The starting design is a 68-residue helical minibinder that lays helix 3 across a YCII-related domain-containing protein from Actinomycetota, with helices 1 and 2 adding contacts on the flanks.

Target sequence: MPTYLVTYHGNGAPPATPEAQQQAMEAFGAWVASVGDAMVDPGAPLAASKSVSSSGSSDGPTSGRIAGYTLLRAADLDAAVQLVNNHPFISRGGTLQVSEAISIGA

Starting binder: MKKLEKFLYKLFDLILRKKEQGGSMREIYDEAIKLIKENGGNFTEKEKKYITAMMHFYMMMLFDDADN

Computed backbone of the complex, before any changes:
């Protein structure tokens, strides 16, 4: 079953109230439960980055910042997209990119 | 209220407060991990994995392009 790299793009927003914090916690929990064993690696938030090329290195990304990543296993690209359609990051204004990680040994 | 949910709320509140105080992502992550370890005897290994995943997604949401 192929592995998919999910990258998170866009802006975050801290919860304004204890109720909003509870809602965020419940939404993330519900999503984690819905993905289950398909989540190979929940990933990590990404902090500072540098770009490296033949001309050297510079601070920051070559294009828009990647806020984090996750690794999923799914039958195909459409299935991977269905797993993330309701990710709480989307409802908060973010965008997810889903890419197949092609594996020779898989 | 379940013990796991109460701890998650405490953890999320710590993360949010430290972010509001100007903490870096790494500083906040280190403090959150310390809190999890201090409470490690209260949770199974499966519960600790769940807590870590929830922390990762919450932190990812809190930082935006302006923070970096």
């Amino acid at each position: 079953m192929p592995t998919y790299l999910v990258t998170y793009h866009g802006n975050g927003a801290p919860p304004a109230t204890p109720e909003a914090q509870q809602q965020a916690m419940e939404a993330f929990g519900a999503w984690v439960a819905s993905v289950g064993d398909a989540m190979v690696d929940p990933g990590a938030p990404l902090a500072a980055s540098k770009s490296v090329s033949s001309s050297g290195s510079s601070d920051g990304p070559t294009s828009g910042r990647i806020a984090g990543y996750t690794l999923l296993r799914a039958a195909d690209l459409d299935a991977a997209v269905q797993l993330v359609n309701n990710h709480p990051f989307i409802s908060r204004g973010g965008t997810l990119q889903v890419s197949e990680a092609i594996s020779i040994g898989a | 209220m379940k013990k796991l949910e109460k701890f998650l709320y405490k953890l999320f509140d710590l993360i949010l407060r430290k972010k509001e105080q100007g903490g870096s992502m790494r500083e906040i992550y280190d403090e959150a991990i310390k809190l999890i370890k201090e409470n490690g005897g209260n949770f199974t290994e499966k519960e600790k994995k769940y807590i870590t995943a929830m922390m990762h997604f919450y932190m990812m949401m809190l930082f935006d392009d302006a923070d970096n």

Binder F57 sits in a largely hydrophobic pocket lined by target Y8, F28, W31, V32, M39 and P42. All structures and binding effects here are computed rather than measured. Each variant changes the binder and is compared with its parent, the best design so far.

What does A53L/F57Y/Y58E do to helix 3? Around the pocket residue F57, A53 touches target P42 and Y58 touches target P15.

Prediction: This is a poorer predicted binder. L53 adds target F28, Y57 shifts toward target H87, P88 and F89, and E58 forms a salt bridge with target R92. That charge pair may not repay the lost pocket contacts.

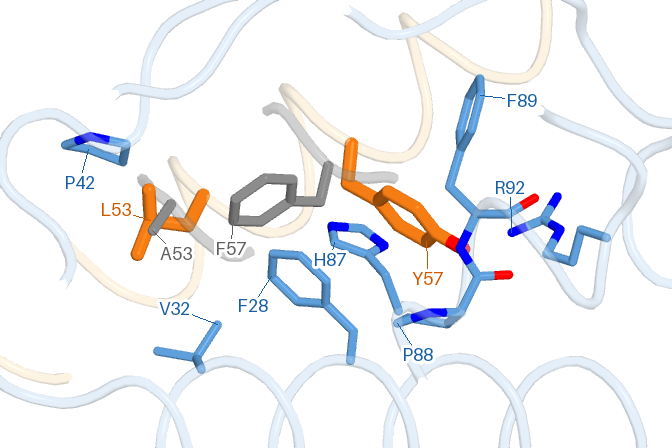
F57Y and A53L near target F28, P42 and H87, with old side chains gray, new ones orange and target residues blue. The close-ups each come from a single predicted structure, whose polar contacts are dashed; the text follows the consensus of the predictions, so the two can differ.

How does Y50F/H56V/F57Y/Y58F fare on the same helix? Y50 rests on target G29 and V32, while H56 hydrogen-bonds to the backbone of target G43.

Prediction: The calculation favors it, and it becomes the parent. F50 and V56 preserve the packing, F58 grazes target Q21, and Y57 hydrogen-bonds to target Y8 and T70. The pocket seems to welcome a hydroxyl when neighboring changes allow, though no single change can be credited.

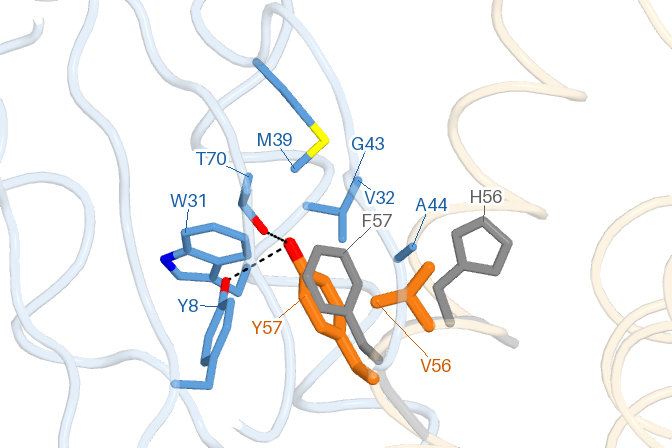
F57Y and H56V with target Y8, W31, G43 and T70.

What follows from M54R, where helix 3 lies against target M25, F28 and G29?

Prediction: Predicted binding is weaker. R54 hydrogen-bonds to the backbone of target M25 but leaves target F28, suggesting that charge suits this nonpolar patch poorly.

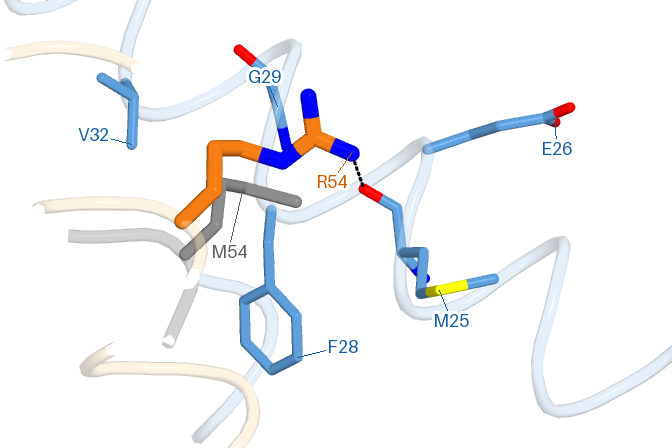
M54R beside target M25, F28 and G29.

Does A66S matter, at a tail position with no lasting target contact?

Prediction: It is predicted to be neutral, and the parent stays. Serine finds no steady partner either, which probably explains the result.

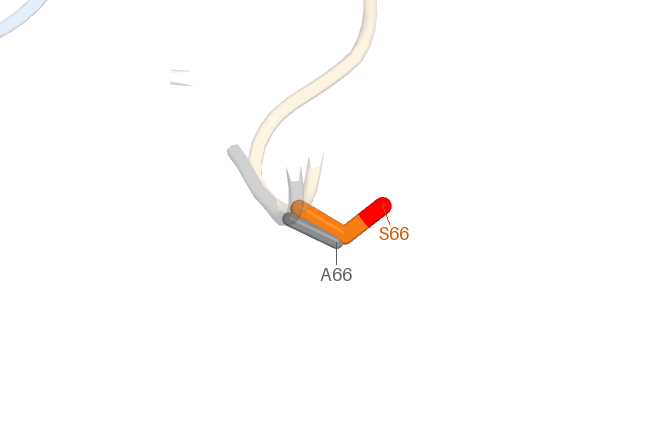
A66S, with no target residue close enough to draw.

What about Y9M/L16N/M25F/M60N? In helix 1, Y9 touches target M25 and L16 brushes target Q21. Binder M25 in helix 2 covers target P45, L46 and A47, and M60 in helix 3 meets target Y8, P45, A67 and G68.

Prediction: The variant is strongly disfavored by the calculation and cannot be placed reliably. Polar asparagine in the hydrophobic site of M60 is one possible cause.

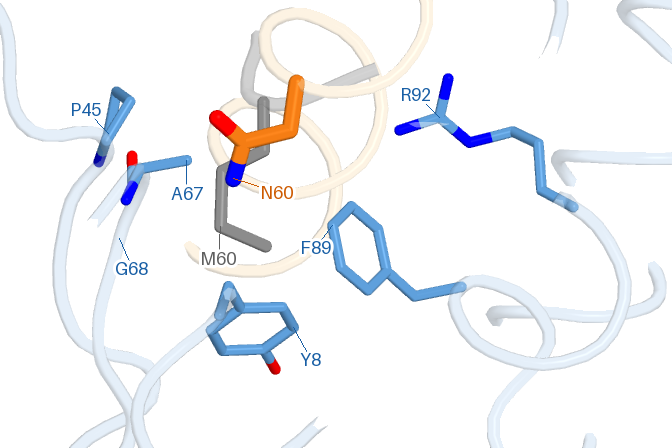
M60N with target Y8, P45, A67 and G68.

What is the effect of F12L/Y29E/D65E? F12 in helix 1 touches target M25, Y29 in helix 2 touches target P45, and D65 in the tail forms a salt bridge with target R65.

Prediction: The set is predicted to be deleterious. L12 and E29 disengage, and E65 stays against target R65 without the bridge. The aromatic rings probably supplied useful flanking contact.

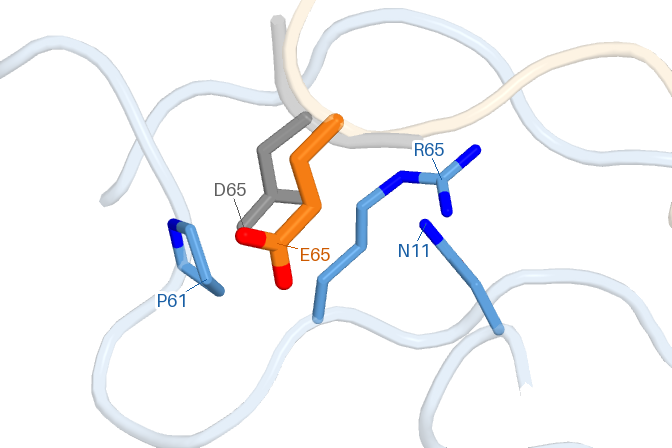
D65E near target N11, P61 and R65.

How does F63I compare, given that this helix 3 residue only skims target R65?

Prediction: Predicted binding is weaker. I63 makes only glancing contacts, while binder M25 loses target L46 and D65 packs less against target R65. The ring may help position other binder residues.

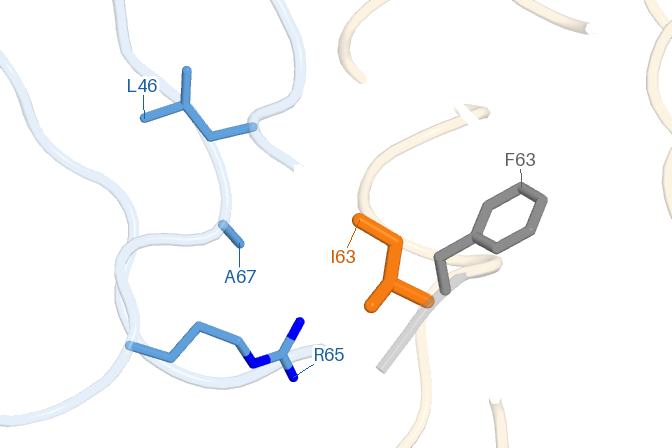
F63I near target L46, R65 and A67.

What comes of K46Y/F50M/M54E in helix 3? K46 forms a salt bridge with target D37, F50 covers target G29 and V32, and M54 lies on the patch around target F28.

Prediction: The result is a poorer predicted binder. Y46 gives up the bridge and M50 loses target G29. E54 gains a backbone hydrogen bond there, but its charge, like arginine's, may be costly to bury.

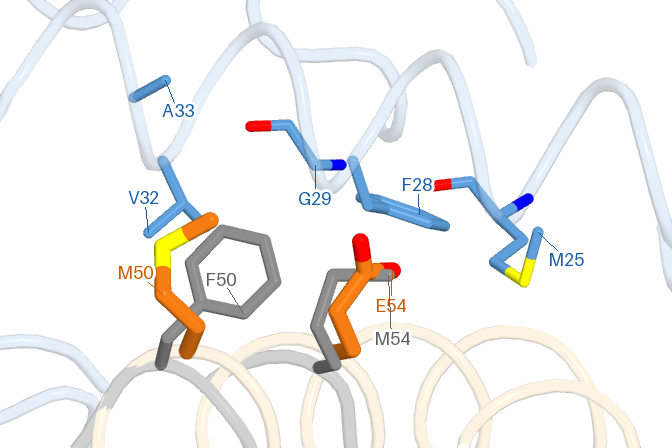
M54E and F50M against target M25, F28, G29 and V32.

What happens with M61L, late in helix 3, where methionine reaches target P15, A24, F28 and R92?

Prediction: Predicted binding is stronger, and L61 is carried forward. It retains target P15 and R92, while Y57 trades its hydrogen bond to target Y8 for one to the backbone of target F89. The contacts offer no clear explanation, though leucine's lower flexibility may help.

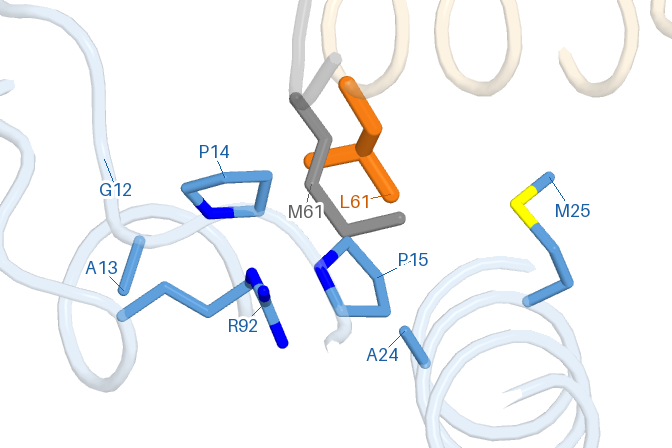
M61L among target P15, A24 and R92.

How does the tail take D64A/A66S? D64 lightly touches target N11, G12, P14 and R65, and A66 has no steady partner.

Prediction: The pair is predicted to be beneficial and joins the parent. A64 settles against target N11, A13 and P14, and Y57 regains its bond to target Y8. Since A66S alone was neutral earlier, the gain likely comes from fitting small, uncharged A64 against this loop.

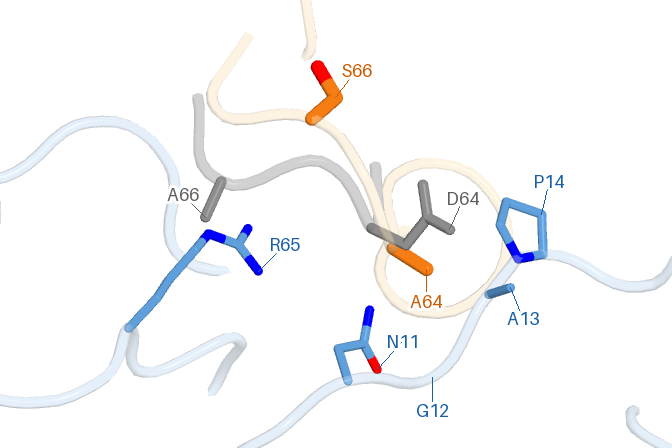
D64A and A66S near target N11, A13, P14 and R65.

What does K49Q/F50I/L62T/F63Y do along helix 3? K49 hydrogen-bonds to the backbone of target M39, and F50 covers target G29 and V32. L62 brushes target P14 and Q21, and F63 skims target R65.

Prediction: Predicted binding is much weaker. The binder shifts, and Q49 and I50 lose their hold. T62 meets target P14 and the Y63 backbone bonds to target R65, apparently too little to replace the anchoring earlier in the helix.

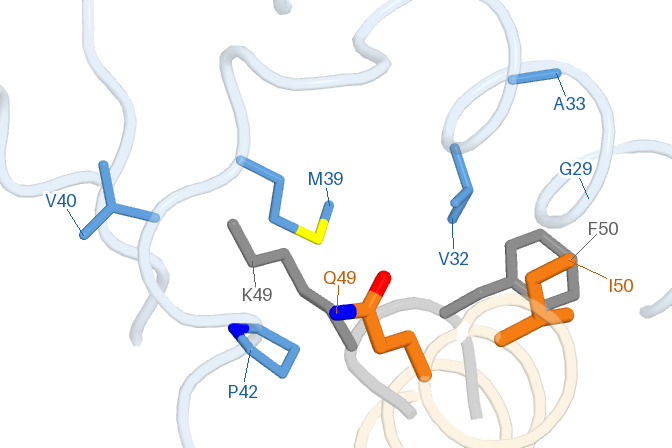
K49Q and F50I with target G29, V32, M39 and P42.

What about K46R/L61F/A64S? K46 pairs with target D37, L61 touches target P15, A24 and R92, and A64 rests on the loop around target A13.

Prediction: This is a far poorer predicted binder. R46 keeps the salt bridge and F61 adds target F28, but S64 loses the loop packing and Y57 its hydrogen bonds to target Y8 and H87. The bulkier F61 may disturb the pocket.

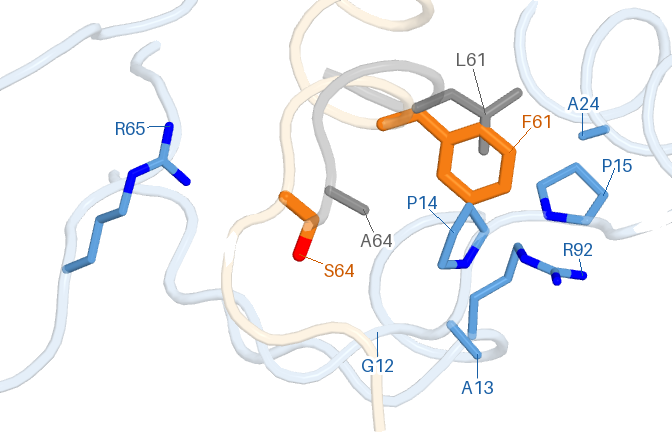
L61F and A64S near target A13, P15, A24 and R92.

How does M25K/G41H/K49I fare? In helix 2, binder M25 covers target P45, L46 and A47, while G41 has no stable contact. K49 in helix 3 meets target M39 and P42.

Prediction: It is favored by the calculation and becomes the parent. K25 hydrogen-bonds to the backbone of target L46, I49 lies on target M39 and P42, and H41 stays free. These contacts may together outweigh repulsion between K25 and target R65.

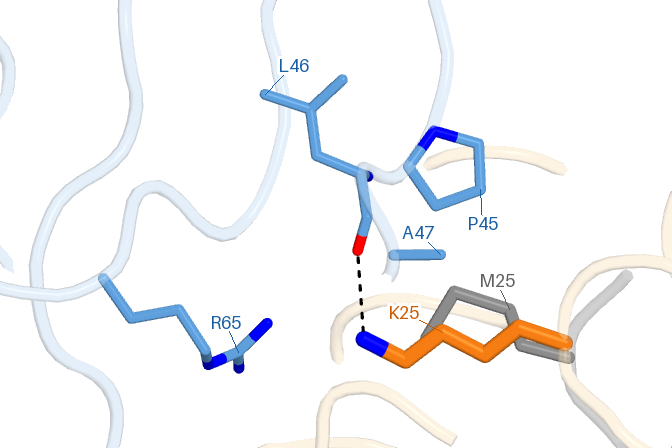
M25K beside target P45, L46, A47 and R65.

What follows from Y9F/Y57W/M60Q/S66V? Y9 and S66 graze target Q22 and R65, respectively. Y57 hydrogen-bonds to target Y8 and H87, and M60 touches target Y8, P45, A67 and F89.

Prediction: The set is predicted to be highly deleterious, and no dependable binding arrangement emerges. Tryptophan may overfill the pocket, and glutamine, like asparagine, may be too polar at position 60.

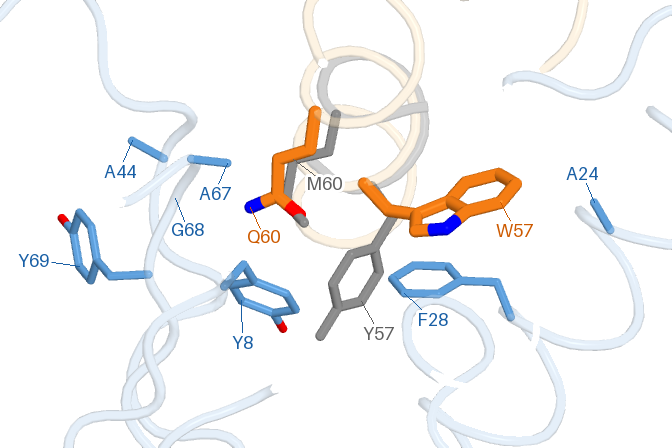
Y57W and M60Q with target Y8, F28 and A67.

What does L16R/K46R/L62F do at the rim? L16 makes only faint contact with target Q21, K46 now with target D37, and L62 with target P14 and Q21.

Prediction: Predicted binding is far weaker. R46 bridges to target D37 and F62 meets target P14, but R16 has no partner, and F12, Y29 and I49 lose packing. Those losses may contribute, though they do not clearly explain so large a drop.

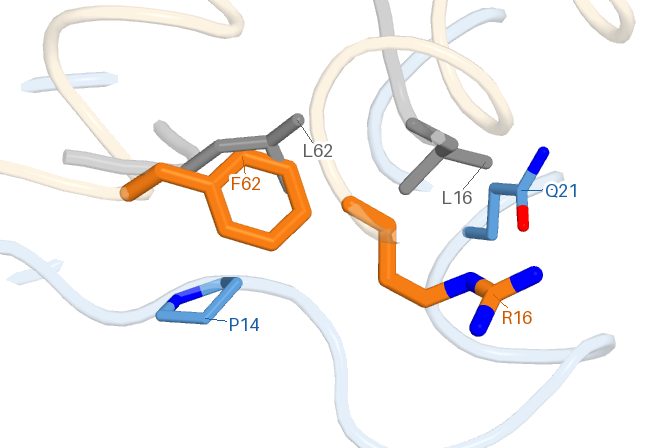
L62F and L16R near target P14 and Q21.

How does K25Q/K48L/D65G/D67N compare? K25 bonds to the backbone of target L46, and K48 in helix 3 has no steady partner. In the tail, D65 brushes target R65 and D67 shares a backbone hydrogen bond with target A48.

Prediction: The calculation strongly disfavors it. Q25 and N67 lose those bonds, and Y57 loses target Y8 and W31. Flexible glycine and the removal of negative charge near target R65 may loosen the tail.

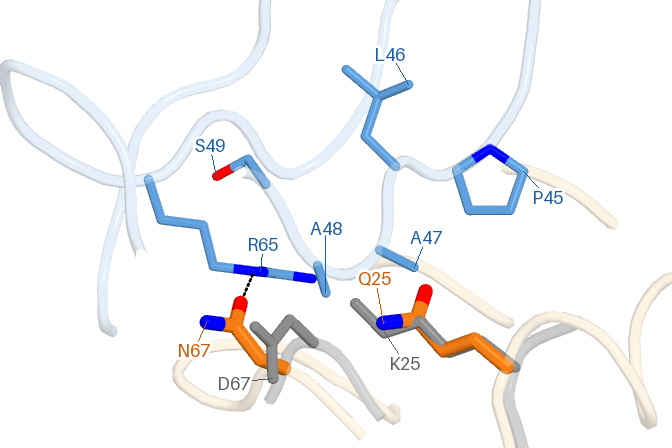
K25Q and D67N near target L46, A47, A48 and R65.

The best design overall, a far better predicted binder than the start, carries M25K/G41H/K49I/Y50F/H56V/F57Y/Y58F/M61L/D64A/A66S.

Final binder: MKKLEKFLYKLFDLILRKKEQGGSKREIYDEAIKLIKENGHNFTEKEKIFITAMMVYFMMLLFADSDN

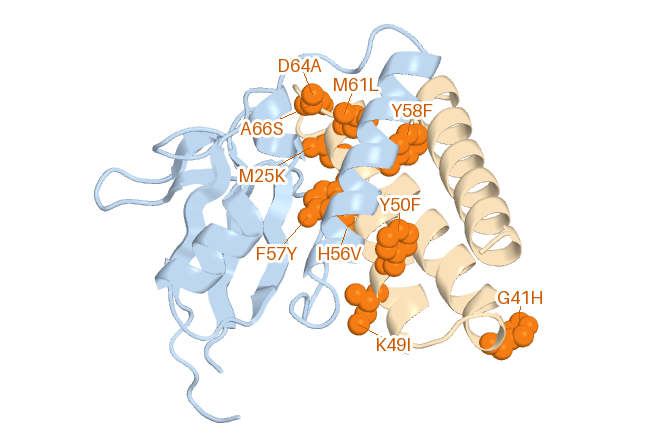
The final complex, with the target pale blue, the binder pale orange and changed side chains as orange spheres.

The predictions favor a mostly hydrophobic helix 3 centered on Y57, whose ring fills the pocket while its hydroxyl reaches target Y8 and H87. Around it they favor nonpolar I49, F50, M54, V56, F58 and M60, leucine at 61, and small alanines at 53 and 64. On the flanks they favor aromatic F12, Y29 and F63, with K25 and D67 hydrogen-bonding to the target backbone.

Single changes argue against arginine at 54 and isoleucine at 63. Combined changes suggest, less certainly, avoiding glutamate at 54, polar residues at 60, larger rings at 57 or 61, and glycine at 65. A new salt bridge is not expected to rescue a design that gives up its hydrophobic packing.